# Side-chain swaps at a nanobody interface with a DUF5615 protein

The surface covered by this nanobody belongs to a DUF5615 domain-containing protein from Bradyrhizobium. It combines helical segments with an exposed strand edge, and its hydrophobic side chains lie among charged ones.

Target sequence: MFYLIDAQLPPGLAEAMRRSGYDAAHVAEFAMANATDGAIWNEAISRSAVLITKDRDFSLLRAAKRQGPIVLWVRVGNIDNRTLVRQFLAAMPQIVEAVARGEAVIEFVGS

Starting nanobody: QVQLVESGGGLVQAGGSLRLSCAASGRTSSIVIMGWFRQAPGKERDIVAAIDWDDGSTYYADSVKGRFTISRDNAKNTVYLQMNSLKPEDTAVYYCNAEARIPLGLGLSSSWGQGTQVTVSS

Predicted starting complex, target first:
Amino acid sequence: MFYLIDAQLPPGLAEAMRRSGYDAAHVAEFAMANATDGAIWNEAISRSAVLITKDRDFSLLRAAKRQGPIVLWVRVGNIDNRTLVRQFLAAMPQIVEAVARGEAVIEFVGS
Amino acid sequence: QVQLVESGGGLVQAGGSLRLSCAASGRTSSIVIMGWFRQAPGKERDIVAAIDWDDGSTYYADSVKGRFTISRDNAKNTVYLQMNSLKPEDTAVYYCNAEARIPLGLGLSSSWGQGTQVTVSS
């Protein structure tokens, strides 16, 4: 499973995911850091990716469509990037299970 | 496990107004988002407006910005769509949606109402 990380999330999340054995990239790695939401959506479809984003608009769009990328919606408060990355990686086993079940939208709220 | 009941649809002249209501029941404490979608004949179901159940943040499709207003009453688990300056292009079946946390895991479950017809005559 490939994970595509949207621009509002730190590139360090993609690096940490790869170090843990997950196939992941940040949109900046494809020169898409300033791409439109439509372009990001289409890139996630073309790669059969799980789209990791803070933007609730993607979660709403996925709910409206019968098909599309799995959306992993990151709903965290004001936490630093190191804490976000640590908490996210700790949740990866549960995220993998939700992806395997074919959940259209997955919510991550941290701890 | 969330049940949704819409009301408020009907026939209205262009330029008129309608107010849609959607009441949620069942496992309402798990609701994360409520919203309105619409489906015109021969088209896919598209988002109209949504409201985040925790912080009240709203989303509107570009085609309805400035004309439609989503609001909520958390005590009644009810969402409203005030539709002003209606156009024939707004004619569709309007569906209430709720996204709710599932009991085990991180996924959200979608629930949909039966739909209410809105018809805007020219």

Numbering is sequential along each chain, following no antibody scheme. All structures and effects on binding described here are computed, not measured. Each variant is built on and compared with the baseline, the best design so far, and every swap is in the binder.

## I102Y and L106Y

In CDR3, Ile102 grazes target Arg101 and Glu103, while Leu106 rests against target Gln94, Ile95 and Ile106 and shares a backbone hydrogen bond with target Glu107. The predicted effect of two tyrosines is negative. No reliable pose emerges, so neither ring can be singled out.

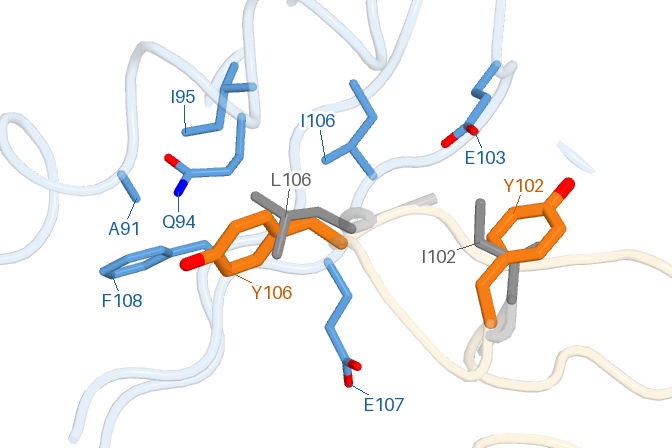
L106Y and I102Y near target Ile95, Glu103 and Ile106, with old side chains gray, new ones orange and target residues blue. Only one of the repeated predictions is pictured each time, with dashes for its possible hydrogen bonds; only those that persist from model to model count as bonds in the text.

## D52E and L108A

Asp52 in CDR2 forms a salt bridge with target Arg75, and Leu108 in CDR3 lies against target Val105 and Glu107. This variant comes out far behind in the prediction, with no dependable pose. Lengthening the acid or trimming the leucine could be responsible.

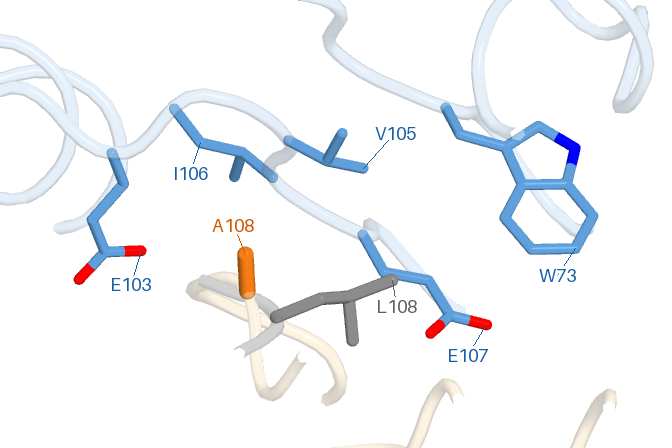
L108A beside target Trp73, Val105 and Glu107.

## Y59W and L106H

Tyr59 in CDR2 contacts target Asp57 and Leu60, and Leu106 meets target Ile95 and Ile106. The double swap gives a much poorer predicted binder. Its placement is uncertain, but tryptophan may be too bulky or histidine too polar.

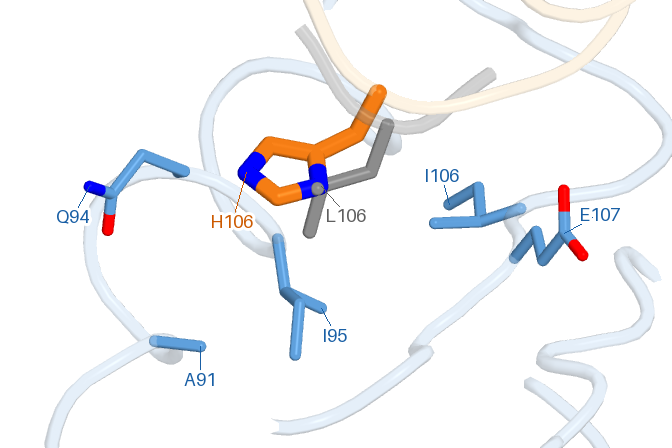
L106H among target Gln94, Ile95 and Ile106.

## I33V

Ile33 in CDR1 sits against target Leu60 and Trp73. Valine has a strongly negative predicted effect and leaves no convincing pose. Only one carbon is removed, which suggests that this hydrophobic patch demands a close fit.

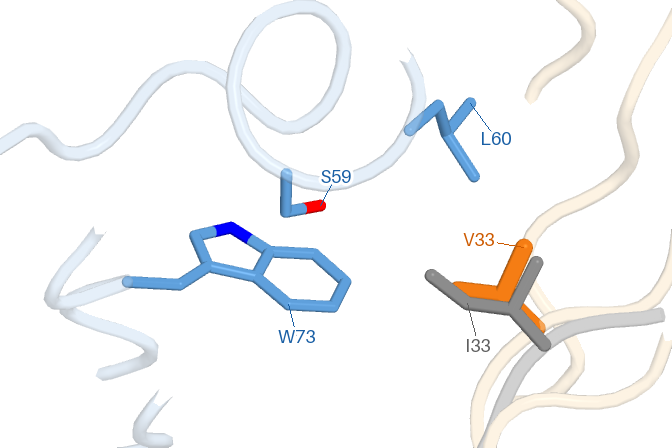
I33V beside target Leu60 and Trp73.

## I102K

Ile102 only skims target Arg101 and Glu103. With lysine, the design comes out ahead in the prediction and becomes the baseline. Lys102 lies along target Glu103 and forms a salt bridge with it, apparently outweighing the loss of binder Val32's packing against target Trp73 and Glu107.

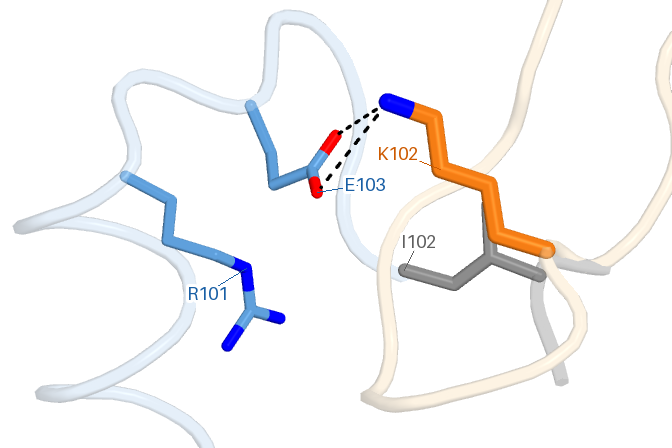
I102K with target Arg101 and Glu103.

## R101Y and L106M

The binder's Arg101, in CDR3, pairs with target Glu107 while lying near the like charge of target Arg75; Leu106 contacts target Gln94, Ile95 and Ile106. Replacing both is strongly negative in the prediction. The pose is unresolved, although tyrosine's inability to keep the salt bridge is a plausible cause.

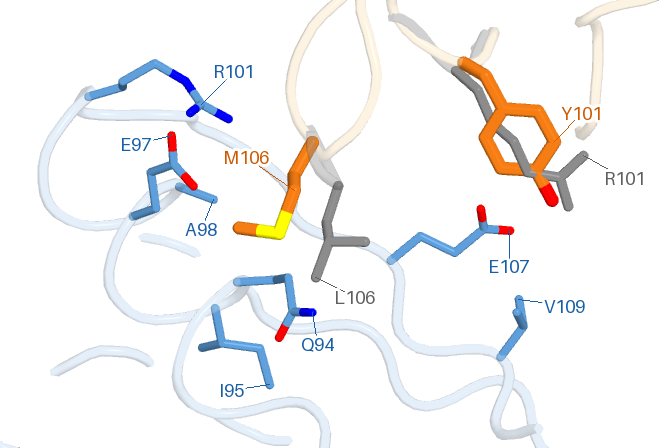
L106M and R101Y overlaid on the earlier design's pose, near target Ile95 and Glu107.

## R101S

This swap alters only binder Arg101, the partner of target Glu107. The variant is a far poorer predicted binder and has no settled pose. Serine, short and uncharged, probably cannot replace the ion pair.

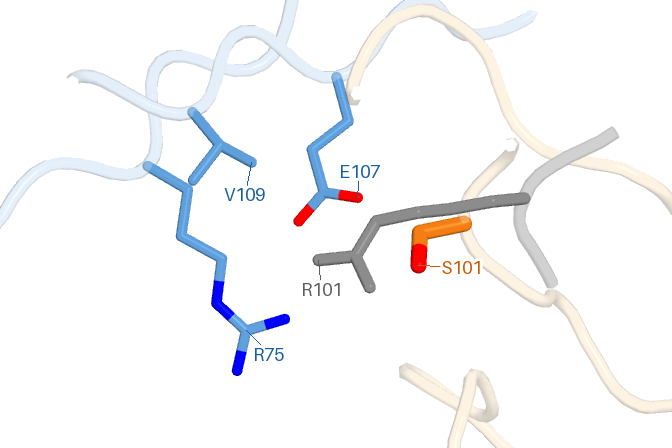
R101S near target Arg75, Glu107 and Val109.

## R101Y and K102Y

Binder Arg101 and Lys102 form salt bridges with target Glu107 and Glu103, respectively. Tyrosines at both leave the design far behind in the prediction. No trustworthy pose remains, perhaps because both acids lose their positive partners.

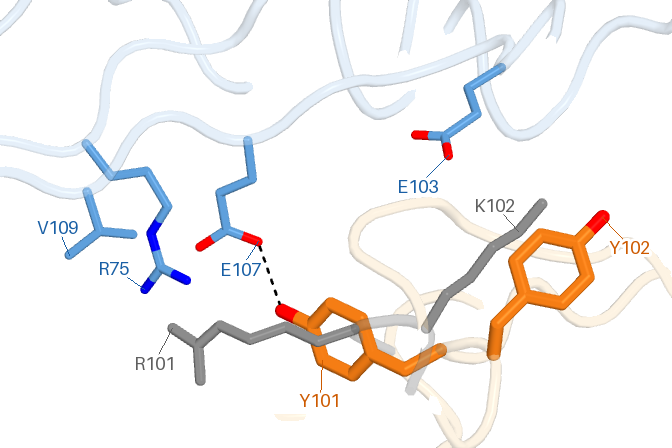
R101Y and K102Y near target Glu103 and Glu107.

## L108I

In the baseline, Leu108 touches target Trp73, Val105 and Glu107 and makes a backbone hydrogen bond with that valine. The predicted effect of isoleucine is about neutral, and leucine stays. Ile108 loses only the tryptophan contact, so a similarly sized aliphatic group seems sufficient.

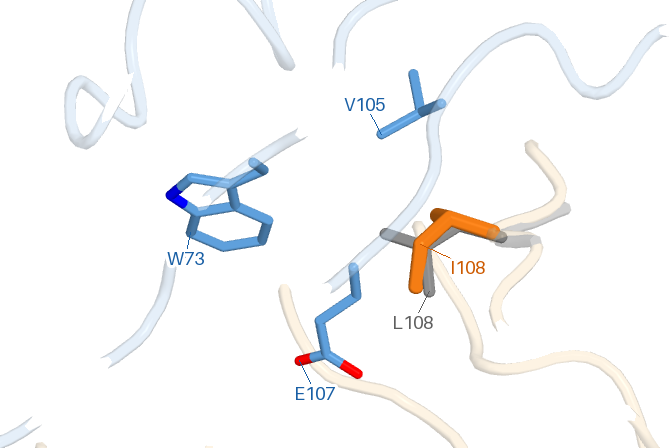
L108I against target Trp73, Val105 and Glu107.

## R101L

Leucine replaces binder Arg101, which sits near target Arg75 and bridges to target Glu107. Predicted binding is much poorer, with no reliable placement. Relieving repulsion between the arginines apparently does not repay the lost salt bridge.

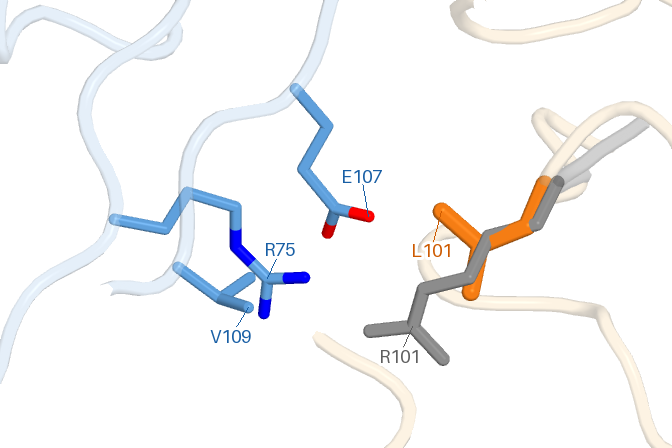
R101L superimposed on the earlier design's pose, near target Arg75 and Glu107.

## S57R and Y59P

In CDR2, Ser57 hydrogen-bonds to target Arg56, and Tyr59 leans on target Asp57. The variant is a far better predicted binder, and both swaps enter the baseline.

Arg57 and Pro59 both pack against target Arg56, despite the like charges of the arginines. Binder Asp55 gains a salt bridge to that same residue, while binder Asp54 settles against target Arg75, though also near the negative target Glu107. The benefit may come from a repositioned loop, and neither swap can be credited alone.

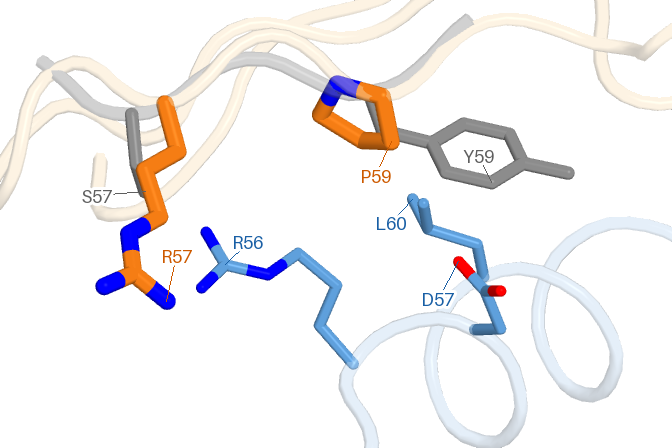
S57R and Y59P with target Arg56, Asp57 and Leu60.

## I33F and L108Y

Ile33 now contacts target Leu60, and Leu108 covers target Trp73, Val105 and Glu107. Aromatic replacements have a large negative predicted effect. Without a credible pose, crowding at either site is only a possible explanation.

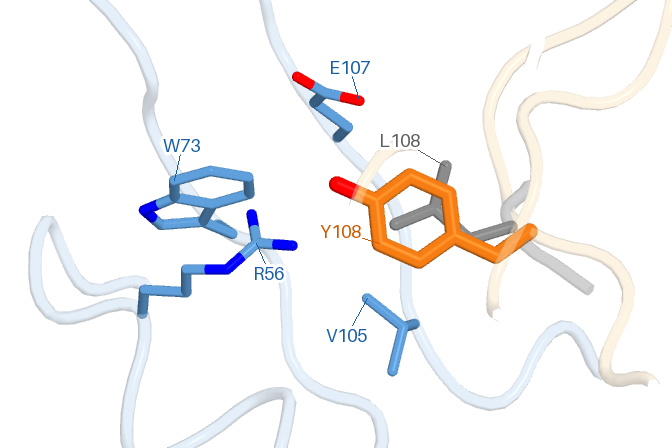
L108Y near target Trp73, Val105 and Glu107.

## D54E and K102D

Asp54 pairs with target Arg75, and Lys102 with target Glu103. The variant comes out behind in the prediction. Glu54 still touches its partner, but both salt bridges disappear, and Asp102 places a negative charge beside target Glu103. That repulsion is a likely contributor, although it is not tested separately.

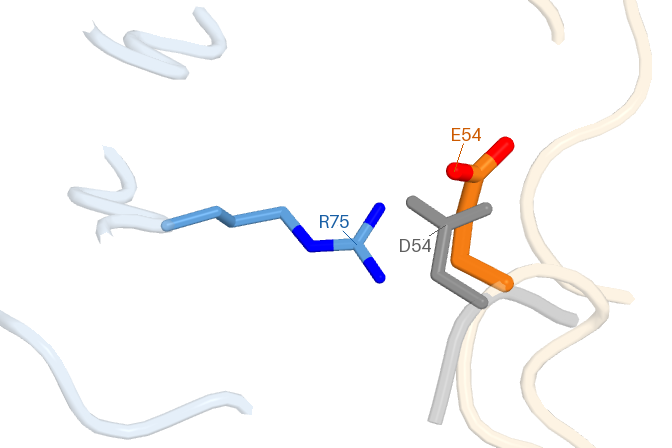
D54E beside target Arg75.

## E99M and L106M

Glu99 in CDR3 hardly reaches target Ala63, whereas Leu106 nestles against target Gln94, Ile95 and Ile106. The predicted effect is positive, and both methionines join the baseline. Met99 meets target Ser59 and Leu60, while Met106 keeps the leucine's contacts, including the backbone hydrogen bond, and adds target Phe108. Flexible nonpolar chains plausibly fill these spaces better, though their individual contributions are unknown.

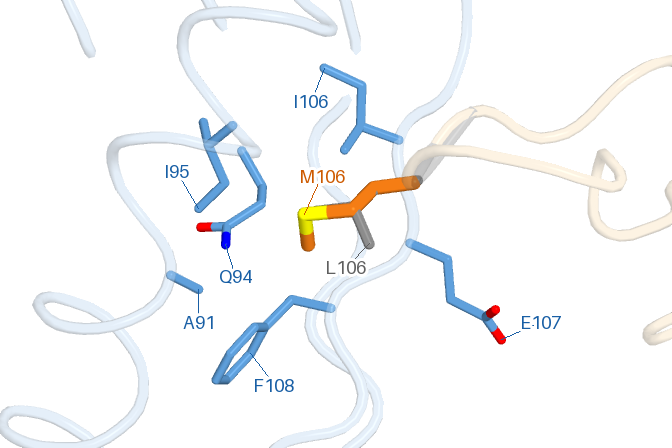
L106M among target Gln94, Ile95, Ile106 and Phe108.

## G107T

Gly107 in CDR3 brushes target Glu103, Val105 and Ile106. Threonine makes a poorer predicted binder. It hydrogen-bonds to target Arg101 and contacts target Glu103, but binder Met99 trades target Leu60 for Val105, and binder Lys102 and Met106 each lose some packing. Glycine may allow a loop shape that seats its neighbours better.

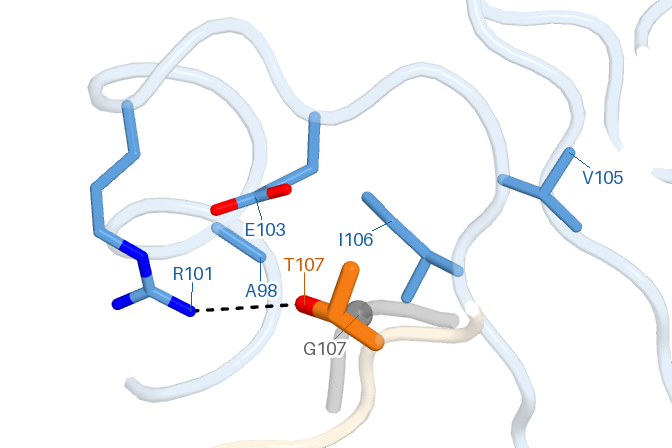
G107T near target Arg101, Glu103 and Val105.

## D54R

Asp54 forms a salt bridge with target Arg75 but lies near the acidic target Glu107. The charge reversal comes out roughly level in the prediction and is not retained. Arg54 hydrogen-bonds to the backbone of target Arg75 and rests against that residue and target Val109, which may offset the lost ion pair.

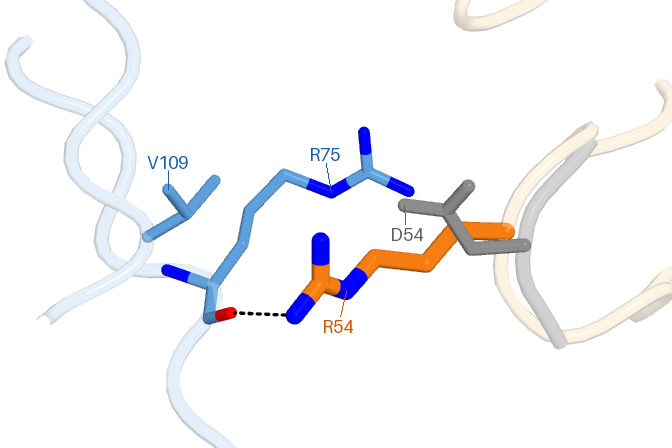
D54R with target Arg75 and Val109.

## V32E

Val32 in CDR1 makes only glancing contact with target Trp73, Arg75 and Glu107. The predicted effect of glutamate is strongly negative. Glu32 gains a salt bridge to target Arg75 but presses against target Glu107, while binder Asp54 and Met99 lose packing. Repulsion and disturbed contacts probably cost more than the bridge provides.

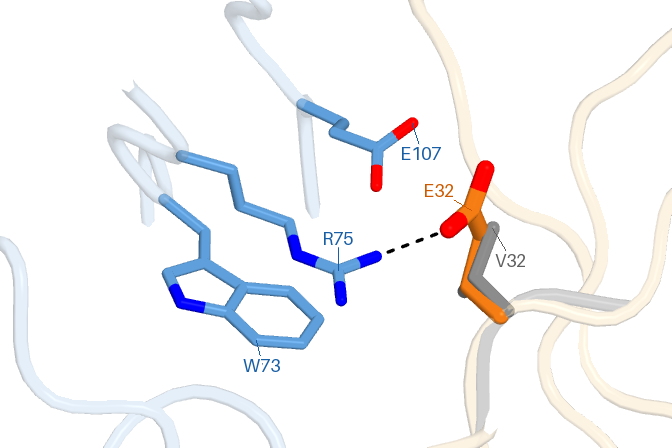
V32E among target Trp73, Arg75 and Glu107.

## R101I

Isoleucine takes the place of binder Arg101 opposite target Glu107. The design falls far behind in the prediction and lacks a dependable pose. As with the other uncharged replacements, the missing salt bridge is the likely reason.

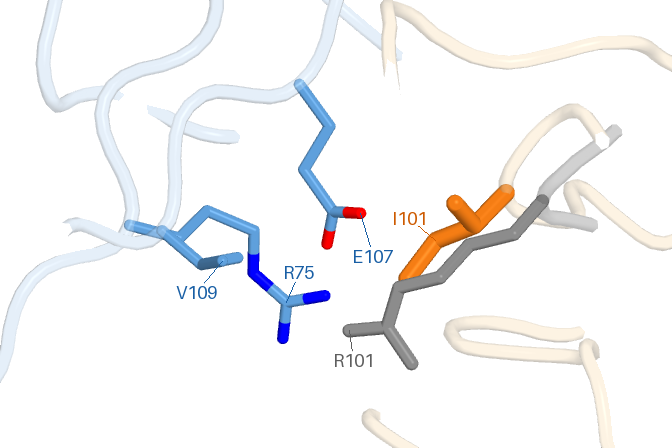
R101I placed on the earlier design's pose, near target Arg75 and Glu107.

## The resulting design and the target's preferences

The best design carries S57R, Y59P, E99M, I102K and L106M. It is a far better predicted binder than the starting nanobody, and its interface is modelled with confidence.

Final sequence: QVQLVESGGGLVQAGGSLRLSCAASGRTSSIVIMGWFRQAPGKERDIVAAIDWDDGRTPYADSVKGRFTISRDNAKNTVYLQMNSLKPEDTAVYYCNAMARKPLGMGLSSSWGQGTQVTVSS

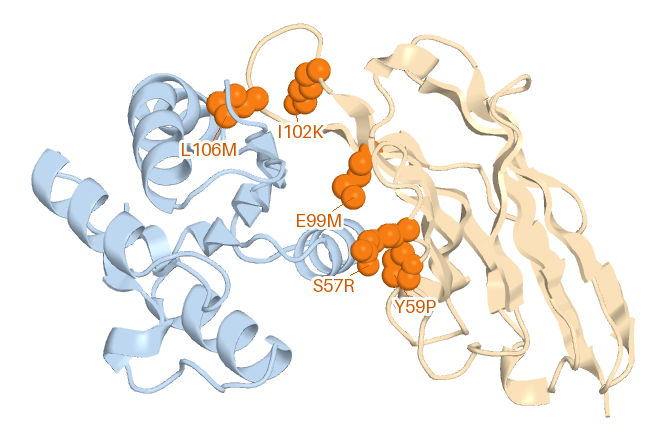
The final complex, with the target pale blue, the binder pale orange and side chains that differ from the start as orange spheres.

The predictions favor positive charges at binder positions 101 and 102, with arginine facing target Glu107 and lysine facing target Glu103. They also favor nonaromatic, hydrophobic residues where CDR3 pairs with the target's strand edge: methionine or leucine at 106 and leucine or isoleucine at 108, with glycine between them. Target Leu60 is covered by binder Ile33 and Met99, supported by Phe37, Ile47 and Ala50. In CDR2, the favored arrangement combines Arg57 and Pro59 with aspartates at 52 and 55, engaging target Arg56 and Arg75, while position 54 accepts aspartate or arginine.

The predictions argue against removing the charge at binder position 101, shortening Ile33, placing threonine at 107, or setting an acid beside target Glu103 or Glu107. Aromatic residues at 33, 106 and 108 also appear unfavorable, although that evidence comes only from paired swaps.